Designing a minibinder for a polymer-forming cytoskeletal protein

The target is a polymer-forming cytoskeletal protein from Candidatus Pelagibacteraceae, or possibly one domain of it.

Target sequence: MVNKTKSVLVSDVKIKGNITEKESIIIDGEIEGNINAEIVETFENSFVKGNIKSKETVIGGKLKGNIDSDSVHIKKTADVDGAIKQKTLSIEEGSLLTIKTEIKK

Starting minibinder: QNASSIFSNMKLGESRSVELDGDTYTVSLEARPGGRVAVIIEQFDEDGEFLQEVNTVVPLARADEAAISMLRAVFGGDDLAEKLIELFRKLNQ

Co-folded model of the target and the binder:
Amino acid sequence: MVNKTKSVLVSDVKIKGNITEKESIIIDGEIEGNINAEIVETFENSFVKGNIKSKETVIGGKLKGNIDSDSVHIKKTADVDGAIKQKTLSIEEGSLLTIKTEIKK
Amino acid sequence: QNASSIFSNMKLGESRSVELDGDTYTVSLEARPGGRVAVIIEQFDEDGEFLQEVNTVVPLARADEAAISMLRAVFGGDDLAEKLIELFRKLNQ
Repeated sequence: MVNKTKSVLVSDVKIKGNITEKESIIIDGEIEGNINAEIVETFENSFVKGNIKSKETVIGGKLKGNIDSDSVHIKKTADVDGAIKQKTLSIEEGSLLTIKTEIKK
Repeated sequence: QNASSIFSNMKLGESRSVELDGDTYTVSLEARPGGRVAVIIEQFDEDGEFLQEVNTVVPLARADEAAISMLRAVFGGDDLAEKLIELFRKLNQ
């Protein structure tokens, strides 16, 4: 039995549209649209074009768009192009960042 | 020797701060397993209210490089990053 809800979009998934999850979502496919969840994690094969709104975001793949999260963690495999609105930003060495940061109140 | 270093002679758990354009920027190091450290940069407004934190975990030997890279990635607009880097280096002299 799973103790918490987690949705997983595998690497050959392609979605155009908005995704809303109550708890967490893991993305390793292509998404064009907005993602809303408590926890969003993207893996190295992901390509998200659009915006992420969450409490916690972990980026491991390619993102073109904006992130609005309390906590953002950028993994070394990530390639992020866009604006990040956050309170805490953790960056692993090796990531590619073309970003503008905005303070989240 | 003197250094163009941000963290030379800095003890773990210490912080050092500079002020620029009304905000306060603080750097610190926290121990992590395996001889690594968390390099932490915090920003506070003129009233001392927390604005944001940027951090990474690296071997201690690369703490300066990591701090410089984070400052450039996060605060690169209007030469802010370069001003902060220079202020932190001067503070460590």

All structures here are computer models, so read every effect on binding as a prediction rather than a measurement.

Step 1. The starting design serves as the template, the best design so far. What happens with tyrosine in place of Phe50, in a binder loop? Result: the variant comes out behind in the prediction. Phe50 only grazes the target's Lys87, yet with Tyr50 the model cannot place the binder with confidence. Tyrosine adds just a polar hydroxyl to the ring, and so faint an original contact does not explain the setback. The template keeps Phe50.

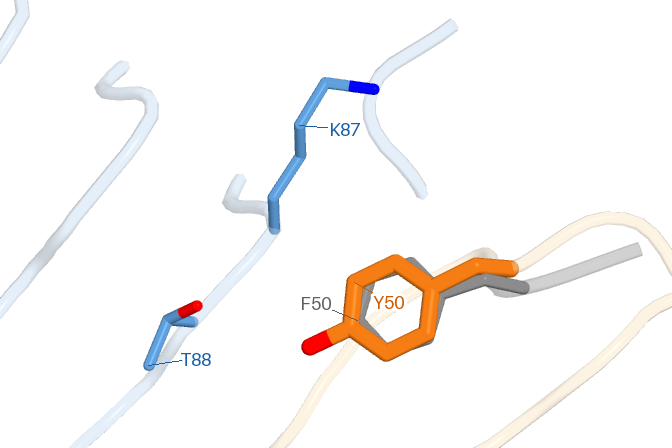
Tyrosine in place of Phe50 near the target's Lys87 and Thr88, with the old side chain gray, the new one orange and target residues blue. Only one of the repeated predictions is pictured each time, with dashes for its possible hydrogen bonds; a bond that most other predictions lack is treated as absent in the text.

Step 2. How does tryptophan in place of Phe50 fare in the same loop? Result: predicted binding is about level with the template. Trp50 rests against the target's Lys87, which phenylalanine hardly reaches. A broad aromatic face can lie along the hydrocarbon part of a lysine side chain, but the fuller contact brings no clear advantage here. The mutation is not kept.

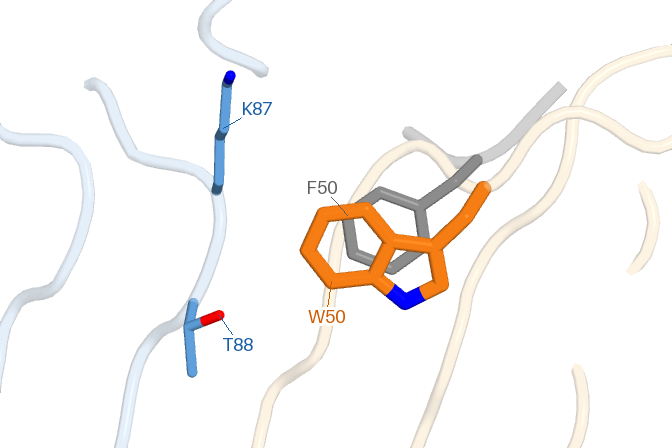
Tryptophan in place of Phe50, with the target's Lys87 and Thr88.

Step 3. What does arginine in place of Lys83 do in the binder's second helix? Result: it is expected neither to help nor to hurt appreciably. Neither side chain makes a lasting contact with the target, and both are long and positively charged, so the interface probably sees little difference. Lys83 stays.

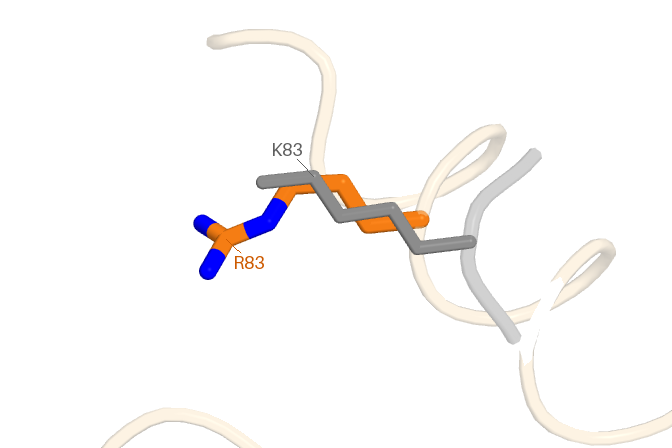
Arginine in place of Lys83, with no target residue close enough to show.

Step 4. Back in the binder loop, what comes of valine in place of Phe50? Result: the prediction puts this variant far behind. The light touch on the target's Lys87 gives way to a complex with no reliable arrangement. Valine is hydrophobic, but it is much smaller than phenylalanine and branches next to the backbone. The ring may help shape the binder's own loop, though the target contacts cannot show this. The template is unchanged.

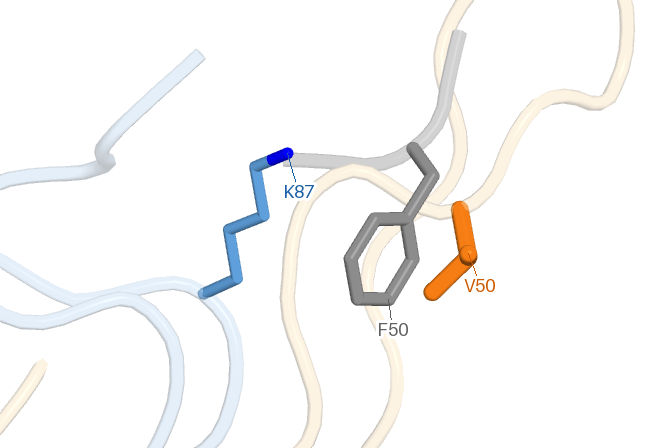
Valine in place of Phe50, with the target's Lys87.

Step 5. What is the effect of asparagine in place of Gln1, at the binder's N-terminus, together with glutamate in place of Thr26, in its second strand? Result: the pair comes out ahead in the prediction. Neither position holds a steady contact with the target before or after, so the contacts do not explain the gain. One mutation shortens a polar side chain and the other adds a negative charge, but neither can be credited separately. Both enter the template.

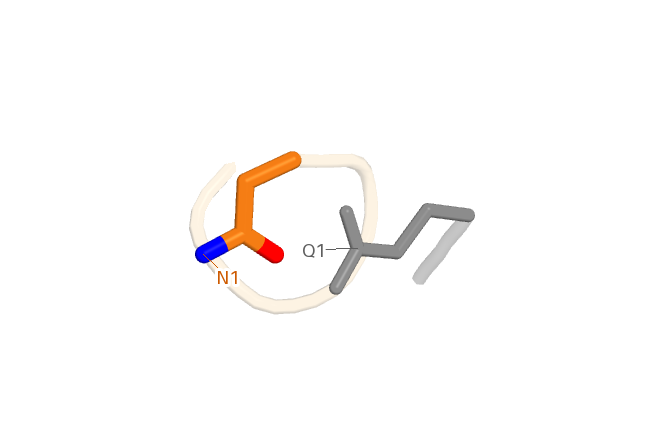
Asparagine in place of Gln1, with the old binder laid onto the new pose and no target residue near enough to draw.

Step 6. How does the binder's fourth strand respond to tyrosine in place of Gln52 and glycine in place of Glu53? Result: the combination is expected to hurt badly. In the template, Gln52 hydrogen-bonds to the target's Gln86, while Glu53 pairs its backbone with the target's Lys87 and Leu89 and leans on Thr88. The strand thus joins the target as a neighbor would in a beta sheet. After the mutations, the model finds no trustworthy placement. Glycine tends to loosen strands, and tyrosine replaces a flexible amide with a bulky ring, so either could be responsible. Both are dropped.

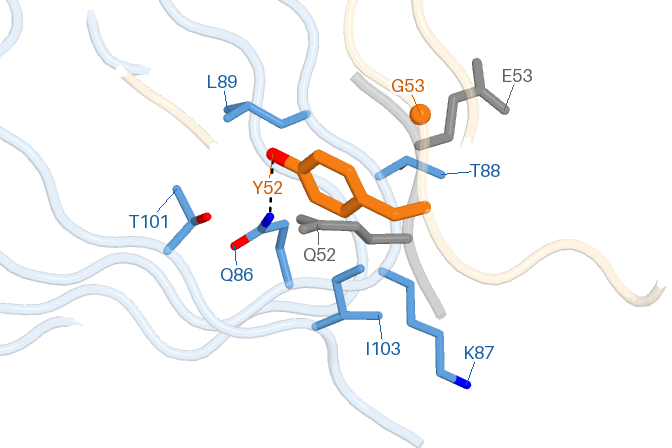
Tyrosine in place of Gln52 and glycine in place of Glu53, with the target's Gln86, Lys87, Thr88, Leu89, Thr101 and Ile103.

Step 7. What does the binder loop make of methionine in place of Phe50? Result: this variant falls far behind in the prediction. Where Phe50 brushes the target's Lys87, Met50 leaves the docking uncertain. Methionine is fairly large and hydrophobic, but flexible and without a ring. Taken with valine and tryptophan, this suggests that the position prefers a large, flat side chain, although tyrosine shows that not every aromatic will do. Phe50 remains.

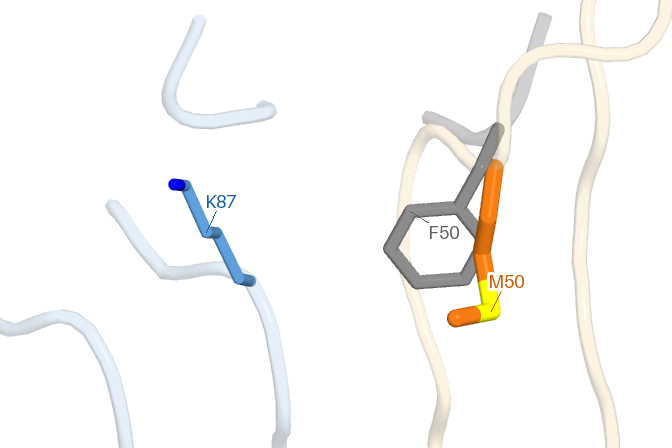
Methionine in place of Phe50, with the target's Lys87.

Step 8. What follows from methionine in place of Arg62, in the binder loop after the fourth strand? Result: a large loss of binding is predicted. Arg62 forms a salt bridge with the target's Glu93, and with Met62 the binder has no well-defined position on the target. Methionine keeps much of arginine's reach but none of its charge. The likely lesson is that this charge pair helps secure one end of the paired strand. The template retains Arg62.

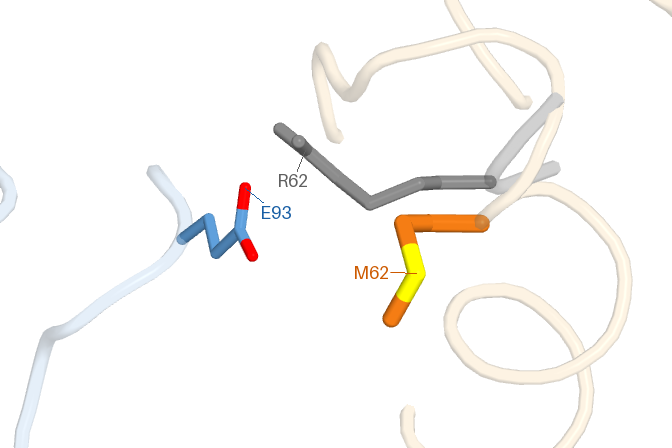
Methionine in place of Arg62, with the target's Glu93.

Step 9. How does leucine in place of Gln52 perform in the binder's fourth strand? Result: it comes out behind the template in the prediction. The hydrogen bond to the target's Gln86 disappears and the binder docks differently, with Leu52 against the target's Ile15 and Gly17. Leucine is close to glutamine in size, but its side chain cannot form hydrogen bonds, so the amide may help specify the original arrangement. The new contacts belong to another pose and say little about filling the original site. Gln52 is kept.

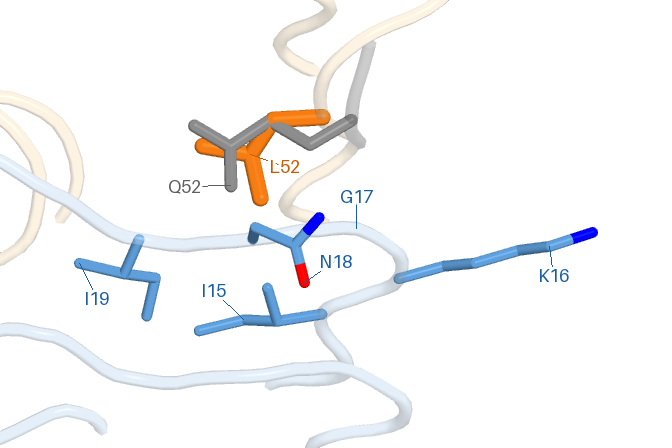
Leucine in place of Gln52, with the old binder laid onto the new pose beside the target's Ile15, Lys16, Gly17, Asn18 and Ile19.

Step 10. What happens when methionine in place of Phe50, in the binder loop, is joined by leucine in place of Val58, in the fourth strand? Result: the prediction leaves the pair far behind. In the template, Val58 sits against the target's Glu93 and Phe50 skims Lys87, whereas the variant cannot be docked convincingly. Leucine is longer than valine and generally less inclined to form strands. However, Met50 alone does similar damage in step 7, so the effect of Leu58 is unknown. Neither mutation goes forward.

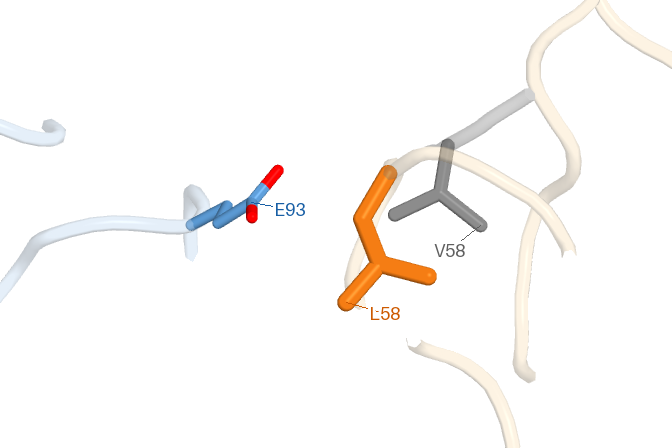
Leucine in place of Val58, with the target's Glu93.

Step 11. What does isoleucine in place of Ala73 do in the binder's first helix? Result: this mutation is expected to help. Alanine's methyl group scarcely reaches the target's Leu97 and Ile99, while Ile73 nestles against both. These are hydrophobic strand residues, and the larger nonpolar side chain probably fills space that alanine leaves open. The helix thereby adds a hydrophobic contact alongside the strand pairing. Ile73 joins the template.

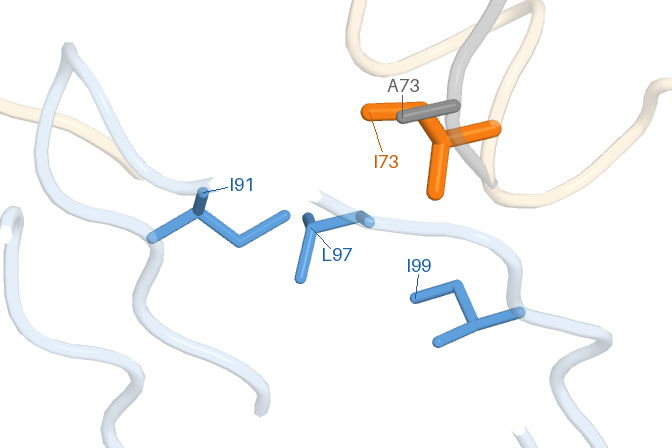
Isoleucine in place of Ala73, with the target's Ile91, Leu97 and Ile99.

Step 12. How does the binder fare with arginine in place of Thr56, in its fourth strand? Result: in the prediction it drops far behind. Thr56 hydrogen-bonds to the backbone of the target's Ile91, and with Arg56 no dependable complex emerges. Threonine is compact, suits strands and carries a hydroxyl close to the main chain. Arginine might seem a match for the target's nearby Glu92 and Glu93, but it is probably too long to take over this close-range role. Thr56 stays.

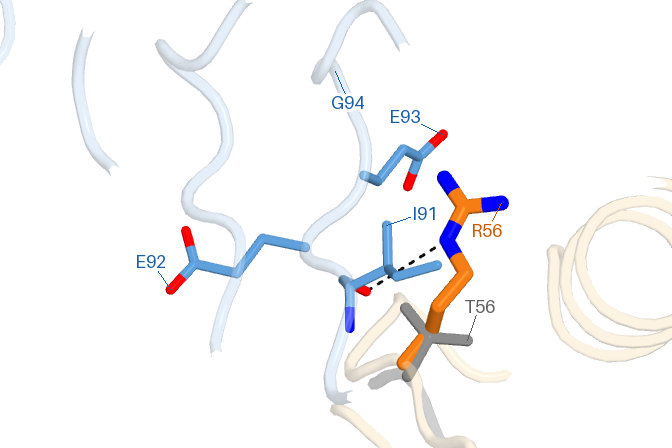
Arginine in place of Thr56, with the target's Ile91, Glu92, Glu93 and Gly94.

Step 13. What about arginine in place of Thr56, in the fourth strand, combined with glutamate in place of Arg62, in the following binder loop? Result: together they are expected to hurt severely. The template has a hydrogen bond from Thr56 to the target's Ile91 and a salt bridge from Arg62 to the target's Glu93, while the variant has no credible pose. Glu62 would set one negative charge against another, and moving the arginine to position 56 does not compensate. Since Arg56 alone is already very costly, the share due to Glu62 is unclear. The template stands.

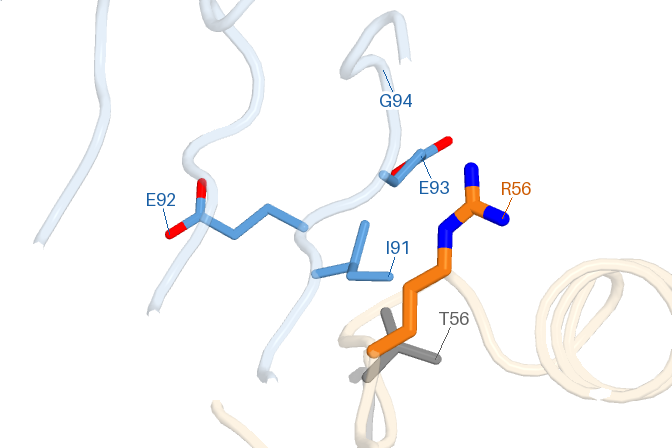
Arginine in place of Thr56 in the double mutant, with the target's Ile91, Glu92, Glu93 and Gly94.

Step 14. What comes of aspartate in place of Phe50, in the binder loop, along with leucine in place of Gln52, in the fourth strand? Result: this design finishes far behind in the prediction. Before the mutations, Phe50 lightly touches the target's Lys87, and Gln52 hydrogen-bonds to the target's Gln86 and lies against Ile103. Afterward, the model cannot settle on a binding mode. Aspartate could in principle attract Lys87, but the variant gives up both the ring and the amide that earlier steps favor. The blame cannot be divided, and both mutations are discarded.

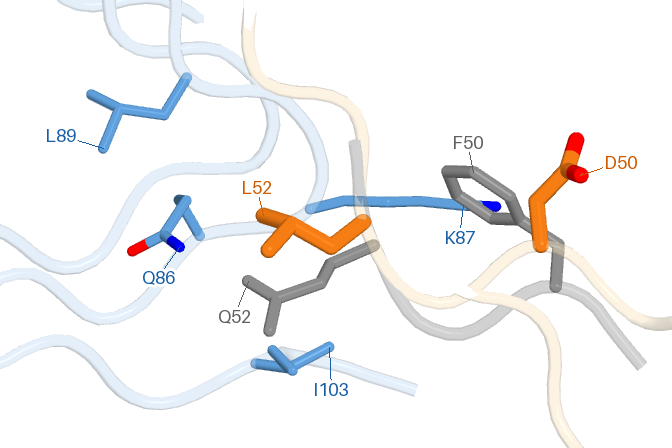
Aspartate in place of Phe50 and leucine in place of Gln52, with the target's Gln86, Lys87, Leu89 and Ile103.

Step 15. What is the outcome of histidine in place of Asn55, in the binder's fourth strand, with isoleucine in place of Val74, in its first helix? Result: the pair comes out far behind in the prediction. His55 preserves asparagine's backbone pairing with the target's Leu89 and Ile91, as well as its hydrogen bond and packing with Ser90. Ile74 still touches the target's Thr101 but loses the backbone hydrogen bond that Val74 makes there, and the binder's Glu53 no longer rests on the target's Thr88. Larger side chains may shift the fit, though these modest changes hardly account for so big a drop. The pair is rejected.

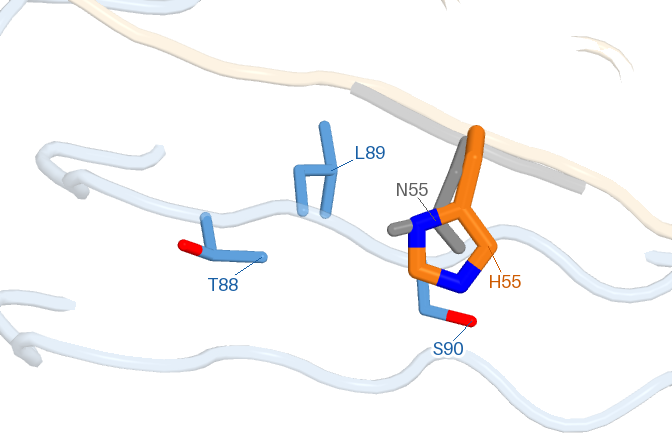
Histidine in place of Asn55, with the target's Thr88, Leu89 and Ser90.

Step 16. How does isoleucine in place of Val74, in the binder's first helix, do by itself? Result: the prediction puts it ahead of the template. Ile74 keeps the backbone hydrogen bond to the target's Thr101, although it no longer packs against that residue as valine does. Meanwhile, the binder's Gln52 gains both a hydrogen bond and close contact with Thr101. The extra carbon may help indirectly, by adjusting how helix and strand meet the target. This also points to His55, alone or in combination with Ile74, as the trouble in step 15. Ile74 is carried forward.

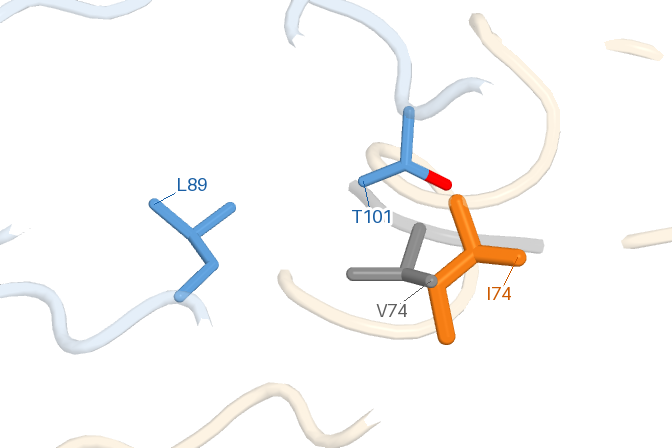
Isoleucine in place of Val74, with the target's Leu89 and Thr101.

The best design overall is the template after step 16, which comes out far ahead of the starting design in the prediction and has a confidently modeled interface. It carries asparagine in place of Gln1, glutamate in place of Thr26, isoleucine in place of Ala73 and isoleucine in place of Val74.

Final minibinder: NNASSIFSNMKLGESRSVELDGDTYEVSLEARPGGRVAVIIEQFDEDGEFLQEVNTVVPLARADEAAISMLRIIFGGDDLAEKLIELFRKLNQ

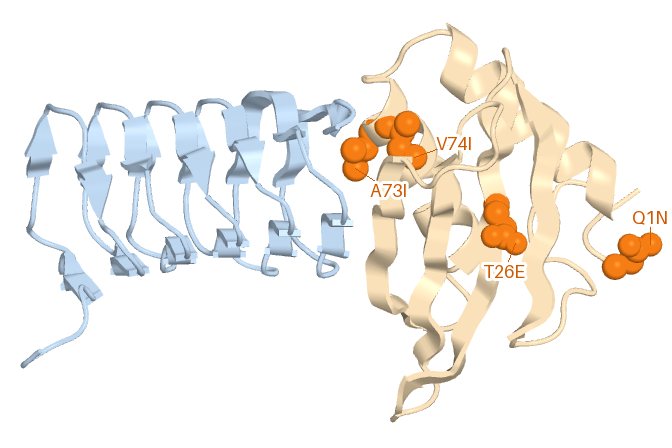
The whole final complex, with the target pale blue, the binder pale orange and the side chains that differ from the start as orange spheres.

What does this target want from a binder? The predictions favor a strand that pairs with the target's Lys87, Leu89 and Ile91 through the backbone of binder residues Glu53 and Asn55. Hydrophobic side chains line this strand, with Leu51 on the target's Ile103, Val54 on its Leu89 and Val58 against its Glu93. Polar groups appear to fix the alignment: the amide of Gln52 for the target's Gln86 and Thr101, Asn55 for its Ser90, and the compact Thr56 for the backbone of its Ile91. Just beyond the strand, the positive charge of Arg62 meets the target's Glu93.

In the binder's first helix, the predictions favor isoleucine at both 73 and 74. In the final model, Ile73 covers the target's Ile99, and both residues hydrogen-bond to the target's Thr101 through their backbones. Binder position 50, beside the target's Lys87, does best with phenylalanine or tryptophan. Asn1 and Glu26 are favored as a pair, for reasons the contacts leave open.

The predictions argue against tyrosine, valine or methionine at binder position 50, leucine at 52, arginine at 56 and removal of the positive charge at 62. Histidine at 55, aspartate at 50 and the pairing of Tyr52 with Gly53 also call for caution, though the evidence against them comes only from double mutants.